Mutational analysis of a minibinder against a DUF3846 domain-containing protein

The target is a DUF3846 domain-containing protein from Micrococcales.

Target sequence: MKLMGIRATADGRADGVVVNVGTSVLAGLQAQIGCGVVDVVRLPNGIEAWVDDNGAYTAEVNPAATVAAVVLGRSRTADPLYGPVLFLSADRAGDVRSLSPDQYKAVTAAFEQAHAALERAEALSAALHQ

Starting binder sequence: PDYDRRRLRGGEYIDENGNFRRRGRYRRRRAADDDEISQFLRLLIKQVLDDDLSPDDKARLVRYKRRFRERVRRR

Predicted complex (target, then binder):
């Protein structure tokens, strides 16, 4: 079985990915994130962000994913996201699902806003000569 | 199969009142050394949501972005 999601890395990339879950959703998540223990950040509208449970200690902060999660409705005071972040959906039973077309668009649009904010910060740096 | 809470990996436990809990990640204070990173992220978020940074906020955003970039570069 394969799931469609978005995988964001700490360097700022956010790409559509196909997650092979076969007979183990956990193994599919571990492979995409690159860790032994995963954790979930639940977002509004059935979206979930999967991360390394130890990412705050083992990985770099992911600024684009942190901002994108807030755009998607996470609290603006929530802790940062670290390392690779895998966006998927969940059904009402809590089973992991592919992003729906609307969810995929929402995540993509959130990352466009996050990238624009990072680019605007670059432009400010040039303007302020700092 | 997966209702045994003590078999979940990393960060989960049953507290003294019998409530299902996650260790600290959603509620923990940030480490002191990530304050500049947290402020960088907060100003980025403000820029996206409020779209109105004061001149002081703009200067701080640029400074924290530089500090974040230096940290990520490793050297």
């Amino acid at each position: 079985m394969k799931l469609m999601g978005i995988r964001a890395t700490a360097d700022g990339r956010a790409d559509g990915v196909v997650v092979n879950v076969g007979t183990s959703v956990l193994a599919g998540l571990q492979a995409q994130i690159g860790c032994g223990v995963v954790d979930v950040v639940r977002l509004p509208n059935g979206i979930e962000a999967w991360v390394d449970d130890n990412g705050a200690y083992t990985a770099e902060v992911n600024p684009a994913a942190t901002v994108a999660a807030v755009v998607l409705g996470r609290s603006r005071t929530a802790d940062p996201l670290y390392g690779p972040v895998l966006f998927l959906s969940a059904d009402r039973a809590g089973d992991v699902r592919s992003l729906s077309p609307d969810q995929y668009k929402a995540v993509t649009a959130a990352f466009e806003q996050a990238h624009a904010a990072l680019e605007r910060a670059e432009a400010l740096s040039a303007a302020l000569h700092q | 199969p997966d209702y045994d809470r003590r078999r979940l990996r990393g960060g989960e436990y049953i507290d003294e009142n019998g409530n299902f809990r996650r260790r600290g990640r959603y509620r923990r204070r940030r480490a002191a050394d990530d304050d500049e990173i947290s402020q960088f992220l907060r100003l980025l978020i403000k820029q996206v949501l409020d779209d109105d940074l004061s001149p002081d906020d703009k200067a701080r955003l640029v400074r924290y972005k530089r500090r974040f970039r230096e940290r990520v570069r490793r050297r």

All structures and effects on binding are computed, not measured.

The first mutant combines G10S, R25E, Q47V and R67K. In the starting binder, Arg25 forms a salt bridge with target Asp53, Gln47 contacts target Arg120 and the Ala117 backbone, and Gly10 and Arg67 have no stable partner. The set is expected to hurt and is dropped. No reliable complex emerges, possibly because Glu25 repels the aspartate and Val47 cannot replace glutamine's side-chain hydrogen bond.

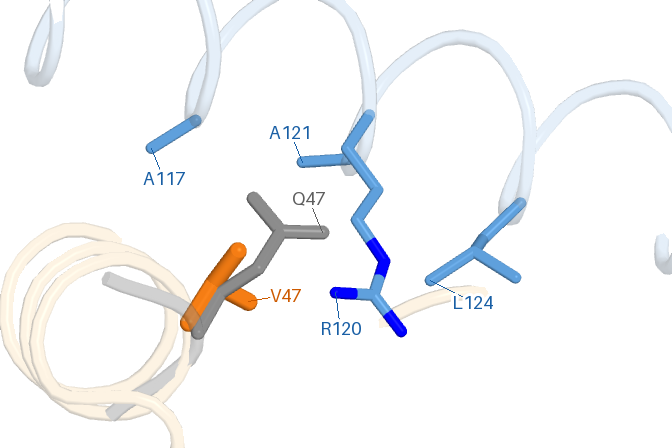
Q47V with target Ala117, Arg120, Ala121 and Leu124 (old side chain gray, new orange, target residues blue). Throughout, dashed lines are the polar contacts of just the one model drawn; some don't hold up in repeat predictions, and the text doesn't count them.

R28A and K65F replace binder Arg28, which grazes target Tyr57, and Lys65, which lies against target Ala121 and pairs with Glu122. This mutant is a better predicted binder and becomes the best design so far. In a shifted pose, Ala28 meets target Asp79 and Tyr82, while Phe65 covers target Ala121, Glu122 and Ser125. Binder Tyr26 and Phe40 also gain nonpolar contacts. Aromatic packing may outweigh the lost salt bridge, or the small alanine may allow a closer approach.

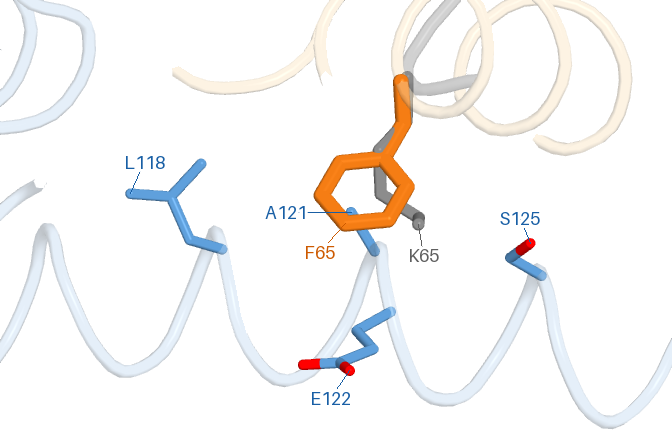
K65F with target Leu118, Ala121, Glu122 and Ser125.

Next come R22Q, D50R, K58R and R66Y. Binder Arg22 brushes target Asp39 and Val40, Asp50 pairs with target Arg76, Lys58 rests on target Leu124, and Arg66 contacts target Ser125 and Gln130. The result, a far poorer predicted binder, is discarded. Of the new residues only Tyr66 touches the target, faintly, at His129. Placing like charge near target Arg76 and losing hydrogen bonds to Ser125 are plausible causes.

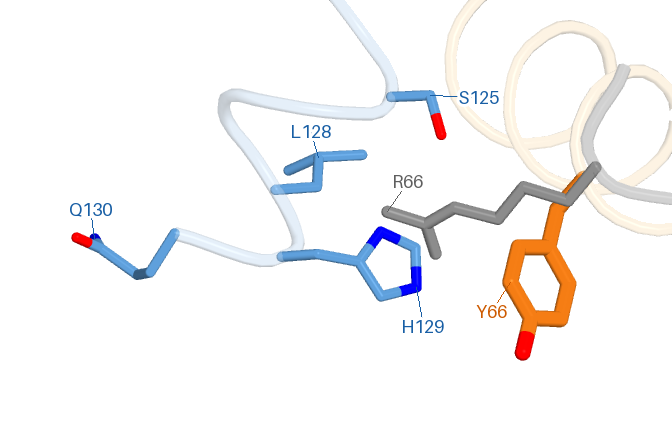
R66Y with target Ser125, Leu128, His129 and Gln130.

F20A, R21K and I45S alter binder Phe20, which has no stable partner, Arg21, which contacts target Val37, Asp39 and Asp53, and Ile45, which sits on target Val67 and Val70. Together they are expected to hurt and are not kept. Lys21 loses its contacts, including the salt bridge to target Asp53, and Ser45 retains only target Val70. A small polar residue probably suits these valines poorly.

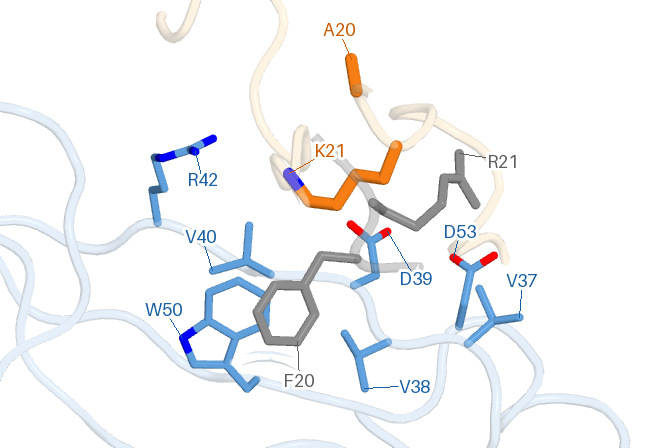
R21K and F20A with target residues including Val37, Asp39 and Asp53.

Another mutant carries R6K, R29L, I37A and L49M. Binder Arg6 makes no lasting contact, Arg29 skims target Ala56, Ile37 meets target Val61, and Leu49 lies along target Arg76. Predicted binding is about the same, so the best design so far stands. Leu29 grazes target Tyr57, Ala37 still reaches target Val61, and Met49 adds target Val70 without evident net benefit.

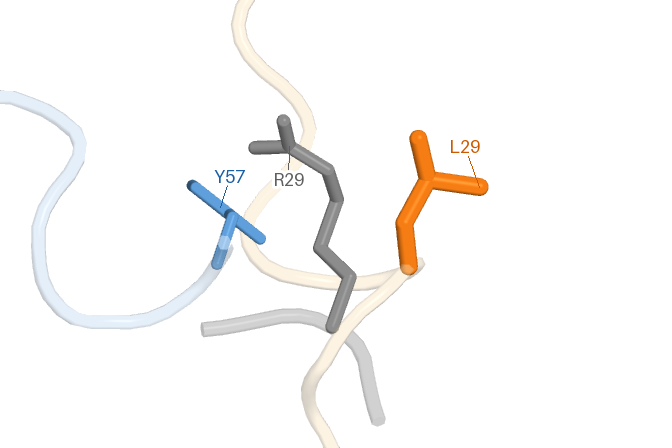
R29L with target Tyr57, the old binder superposed on the new pose.

E16D and I37V shorten binder Glu16, which lacks a target partner, and Ile37, which rests on target Val61. The pair is expected to make little difference and is set aside. Val37 preserves that contact, again suggesting that a smaller nonpolar side chain suffices.

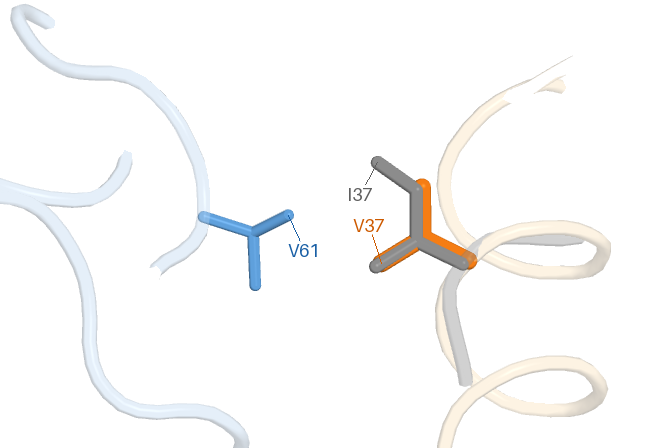
I37V with target Val61.

R29F, L41K and Q47D follow. Binder Arg29 lightly touches target Ala56, Leu41 contacts target Pro63, Thr66 and Pro80, and Gln47 contacts target Ala117 and Arg120. These mutations are expected to help and are carried forward. Asp47 forms a salt bridge with target Arg120, Lys41 keeps target Thr66 and hydrogen-bonds to the Ala78 backbone, and Phe29 has no stable partner. The new polar interactions may explain the gain, although the pose also moves, bringing binder Val48 onto target Val67.

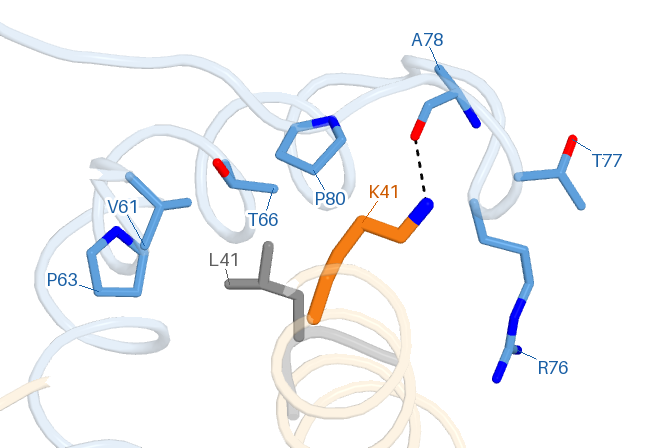
L41K with target residues including Pro63, Thr66, Ala78 and Pro80.

R9Q, R27T, V48A and F65S are made together. Binder Arg9 grazes target Asp39, and Arg27 grazes target Ala56 and Tyr57. Val48 sits against target Val67 and Gln113, while Phe65 covers target Leu118, Ala121, Glu122 and Ser125. This much poorer predicted binder is rejected. Its placement on the target is uncertain, but removing nonpolar surface, particularly the broad phenyl ring, is a plausible cause.

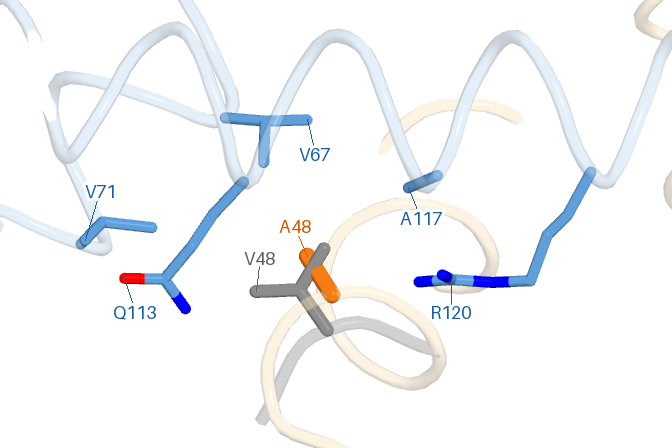
V48A with target Val67, Val71, Gln113, Ala117 and Arg120.

L49T and R66E replace binder Leu49, beside target Arg76, and Arg66, which hydrogen-bonds to target Ser125 and Gln130. The pair is expected to hurt and is dropped. Thr49 hydrogen-bonds to target Arg76, and Glu66 to target Ser125 and His129. These bonds apparently do not make up for leucine's packing and arginine's reach to the target backbone.

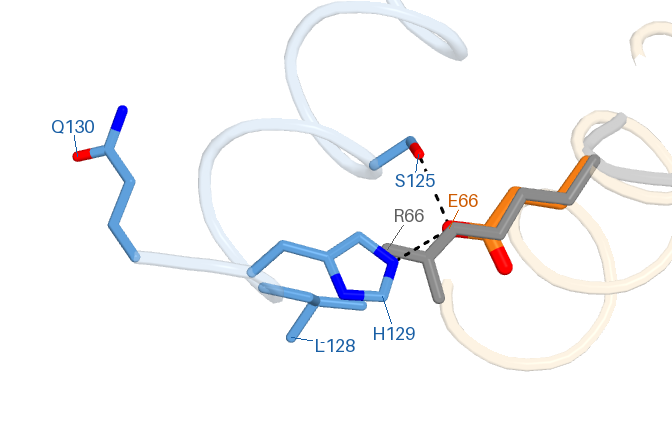
R66E with target Ser125, Leu128, His129 and Gln130.

The next mutant has R9H, R27M, K58M and F65E. Binder Arg9 and Arg27 touch the target only lightly, Lys58 meets target Leu124, and Phe65 lies on the target helix from Leu118 to Ser125. Expected to hurt severely, the set is discarded. No dependable pose is found. Glu65 would remove the ring and put negative charge beside target Glu122, a likely penalty, though it is not tested alone.

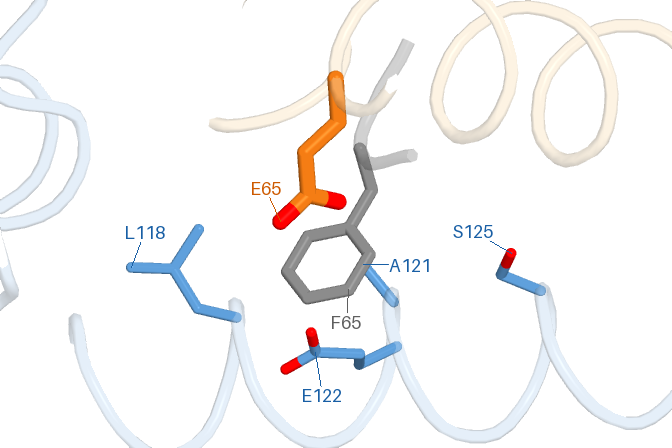
F65E with target Leu118, Ala121, Glu122 and Ser125.

R9Q, L49F, D51E and V62A are then combined. Binder Arg9 skims target Asp39, Leu49 contacts target Arg76, Asp51 has no stable partner, and Val62 meets target Leu124, Ser125 and Leu128. A better predicted binder results and becomes the best design so far. Phe49 spans target Val70 and Arg76, and Glu51 takes over the salt bridge to that arginine from binder Asp50. Ala62 gives up target Leu128, and Gln9 makes no lasting contact. The larger ring and longer acid may together fit the surroundings of target Arg76 better.

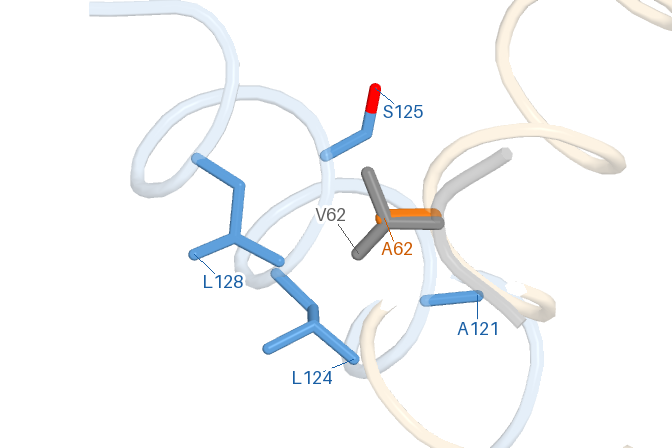
V62A with target Ala121, Leu124, Ser125 and Leu128.

D47N and R66K alter binder Asp47, paired with target Arg120, and Arg66, now against target His129. The mutant is a poorer predicted binder and is not retained. Lys66 keeps its contact, while Asn47 trades the salt bridge for hydrogen bonds to target Ala117 and Arg120. This suggests that charge matters at position 47, even though binder Asp50 now pairs with that arginine.

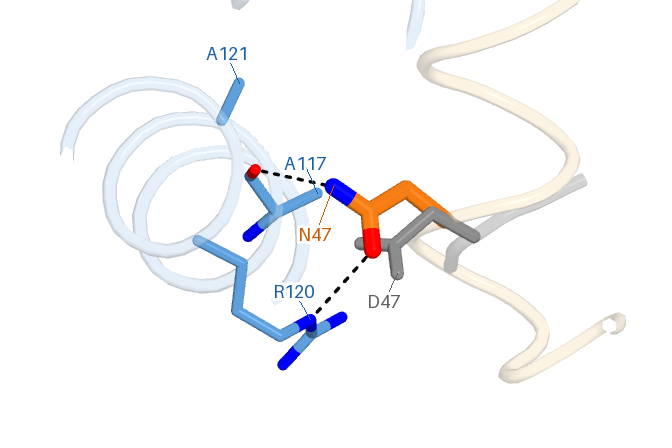
D47N with target Ala117, Arg120 and Ala121.

N19K, R23P and V48A change binder Asn19 and Arg23, neither in stable contact, and Val48, which touches target Val67, Val71 and Gln113. Little change in binding is expected, and the mutations are left out. Ala48 has only a backbone hydrogen bond to target Gln113, but binder Phe49 reaches target Val71, perhaps compensating. This tolerance points toward F65S as the main liability in the earlier mutant containing V48A.

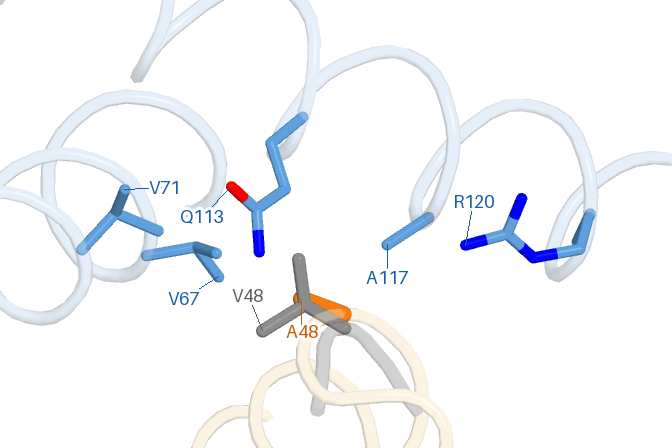
V48A with target Val67, Val71, Gln113, Ala117 and Arg120.

N19K and F29P replace binder Asn19 and Phe29, both without a regular target partner. This is a comparable predicted binder and is not adopted. Neither new residue engages the target, and any helix strain from proline seems to cost little here.

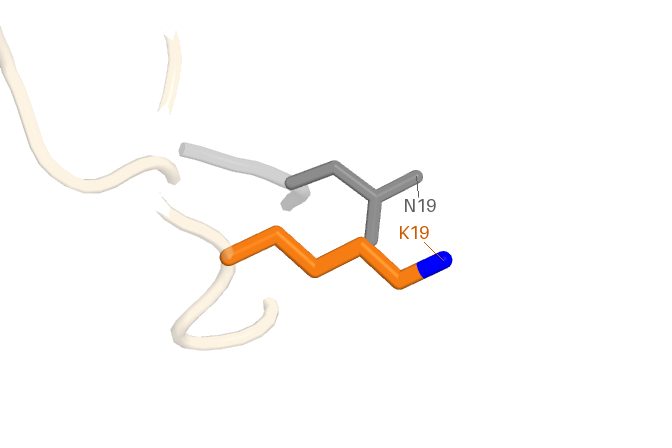
N19K, with no target residue near enough to draw.

R7K and R27Q affect binder Arg7, which makes no persistent contact, and Arg27, which brushes target Ala56 and Tyr57. They are expected neither to help nor to hurt and are set aside. Lys7 remains unengaged and Gln27 just reaches target Asp79, consistent with peripheral roles.

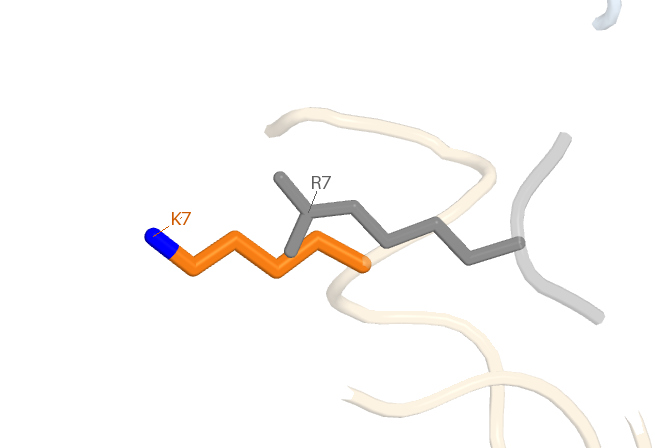
R7K, the old binder superposed on the new pose, with no target residue near enough to draw.

E12N, E16D and K58E change binder Glu12 and Glu16, which lack stable contacts, and Lys58, which leans on target Leu124. Predicted binding holds roughly level, and the best design so far stays. Glu58 still meets the leucine, so this contact probably depends on side-chain carbons more than on charge.

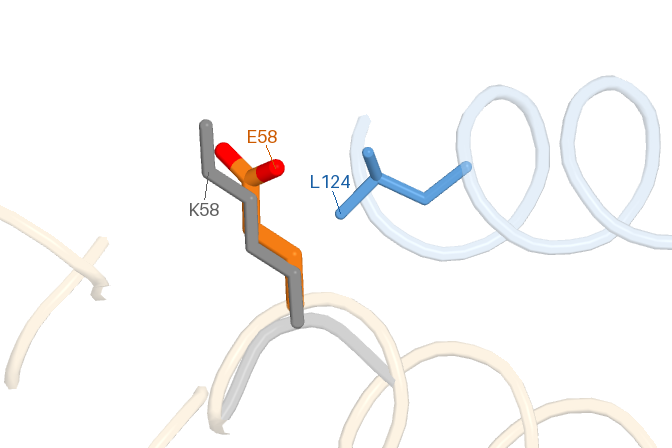
K58E with target Leu124.

G10S and I37V replace binder Gly10, with no lasting contact, and Ile37, now against target Val61, Pro80 and Tyr82. The mutant is an equivalent predicted binder and is not kept. Ser10 gains no partner and Val37 retains those of isoleucine, whose extra carbon appears dispensable.

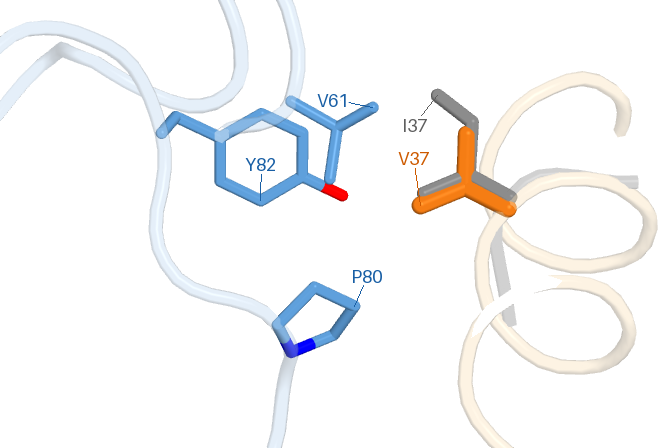
I37V with target Val61, Pro80 and Tyr82.

The best design overall carries R9Q, R28A, R29F, L41K, Q47D, L49F, D51E, V62A and K65F. It is a far better predicted binder than the starting design, and its interface is modelled with confidence.

Final binder sequence: PDYDRRRLQGGEYIDENGNFRRRGRYRAFRAADDDEISQFKRLLIKDVFDEDLSPDDKARLARYFRRFRERVRRR

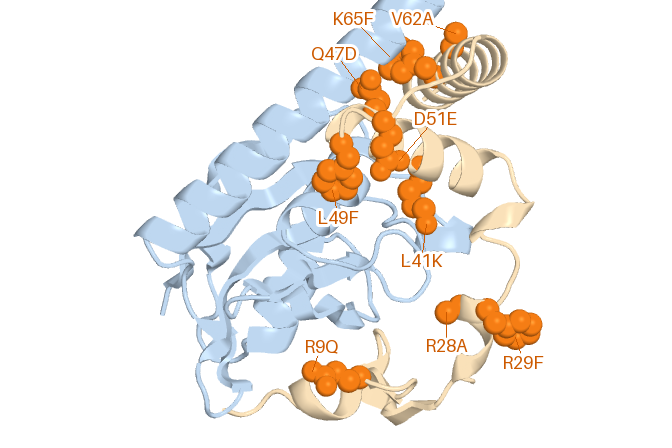
The final complex, with the target pale blue, the binder pale orange and side chains that differ from the start as orange spheres.

The predictions favor a binder whose second and third helices cover the target's nonpolar surface. Binder Ile37, Phe40 and Phe68 gather around target Val61 and Pro63, Leu44 spans target Val67, Ala117 and Leu118, and Ile45 and Phe49 cover target Val70 and Arg76. An aromatic residue at binder position 65 appears to suit target Leu118 and Ala121. Around this core, the favored design pairs acids at 47 and 51 with target Arg120 and Arg76, and arginines at 69 and 71 with target Glu122 and Glu60, while Lys41 hydrogen-bonds to the target backbone. Smaller nonpolar residues are tolerated at binder positions 37, 48 and 62.

The predictions disfavor binders with serine or glutamate at 65, small polar residues at 45 or 49, a neutral amide in place of Asp47, arginine at 50, or the tested replacements of Arg66. Because every mutant combines several mutations, these preferences at single positions remain inferences.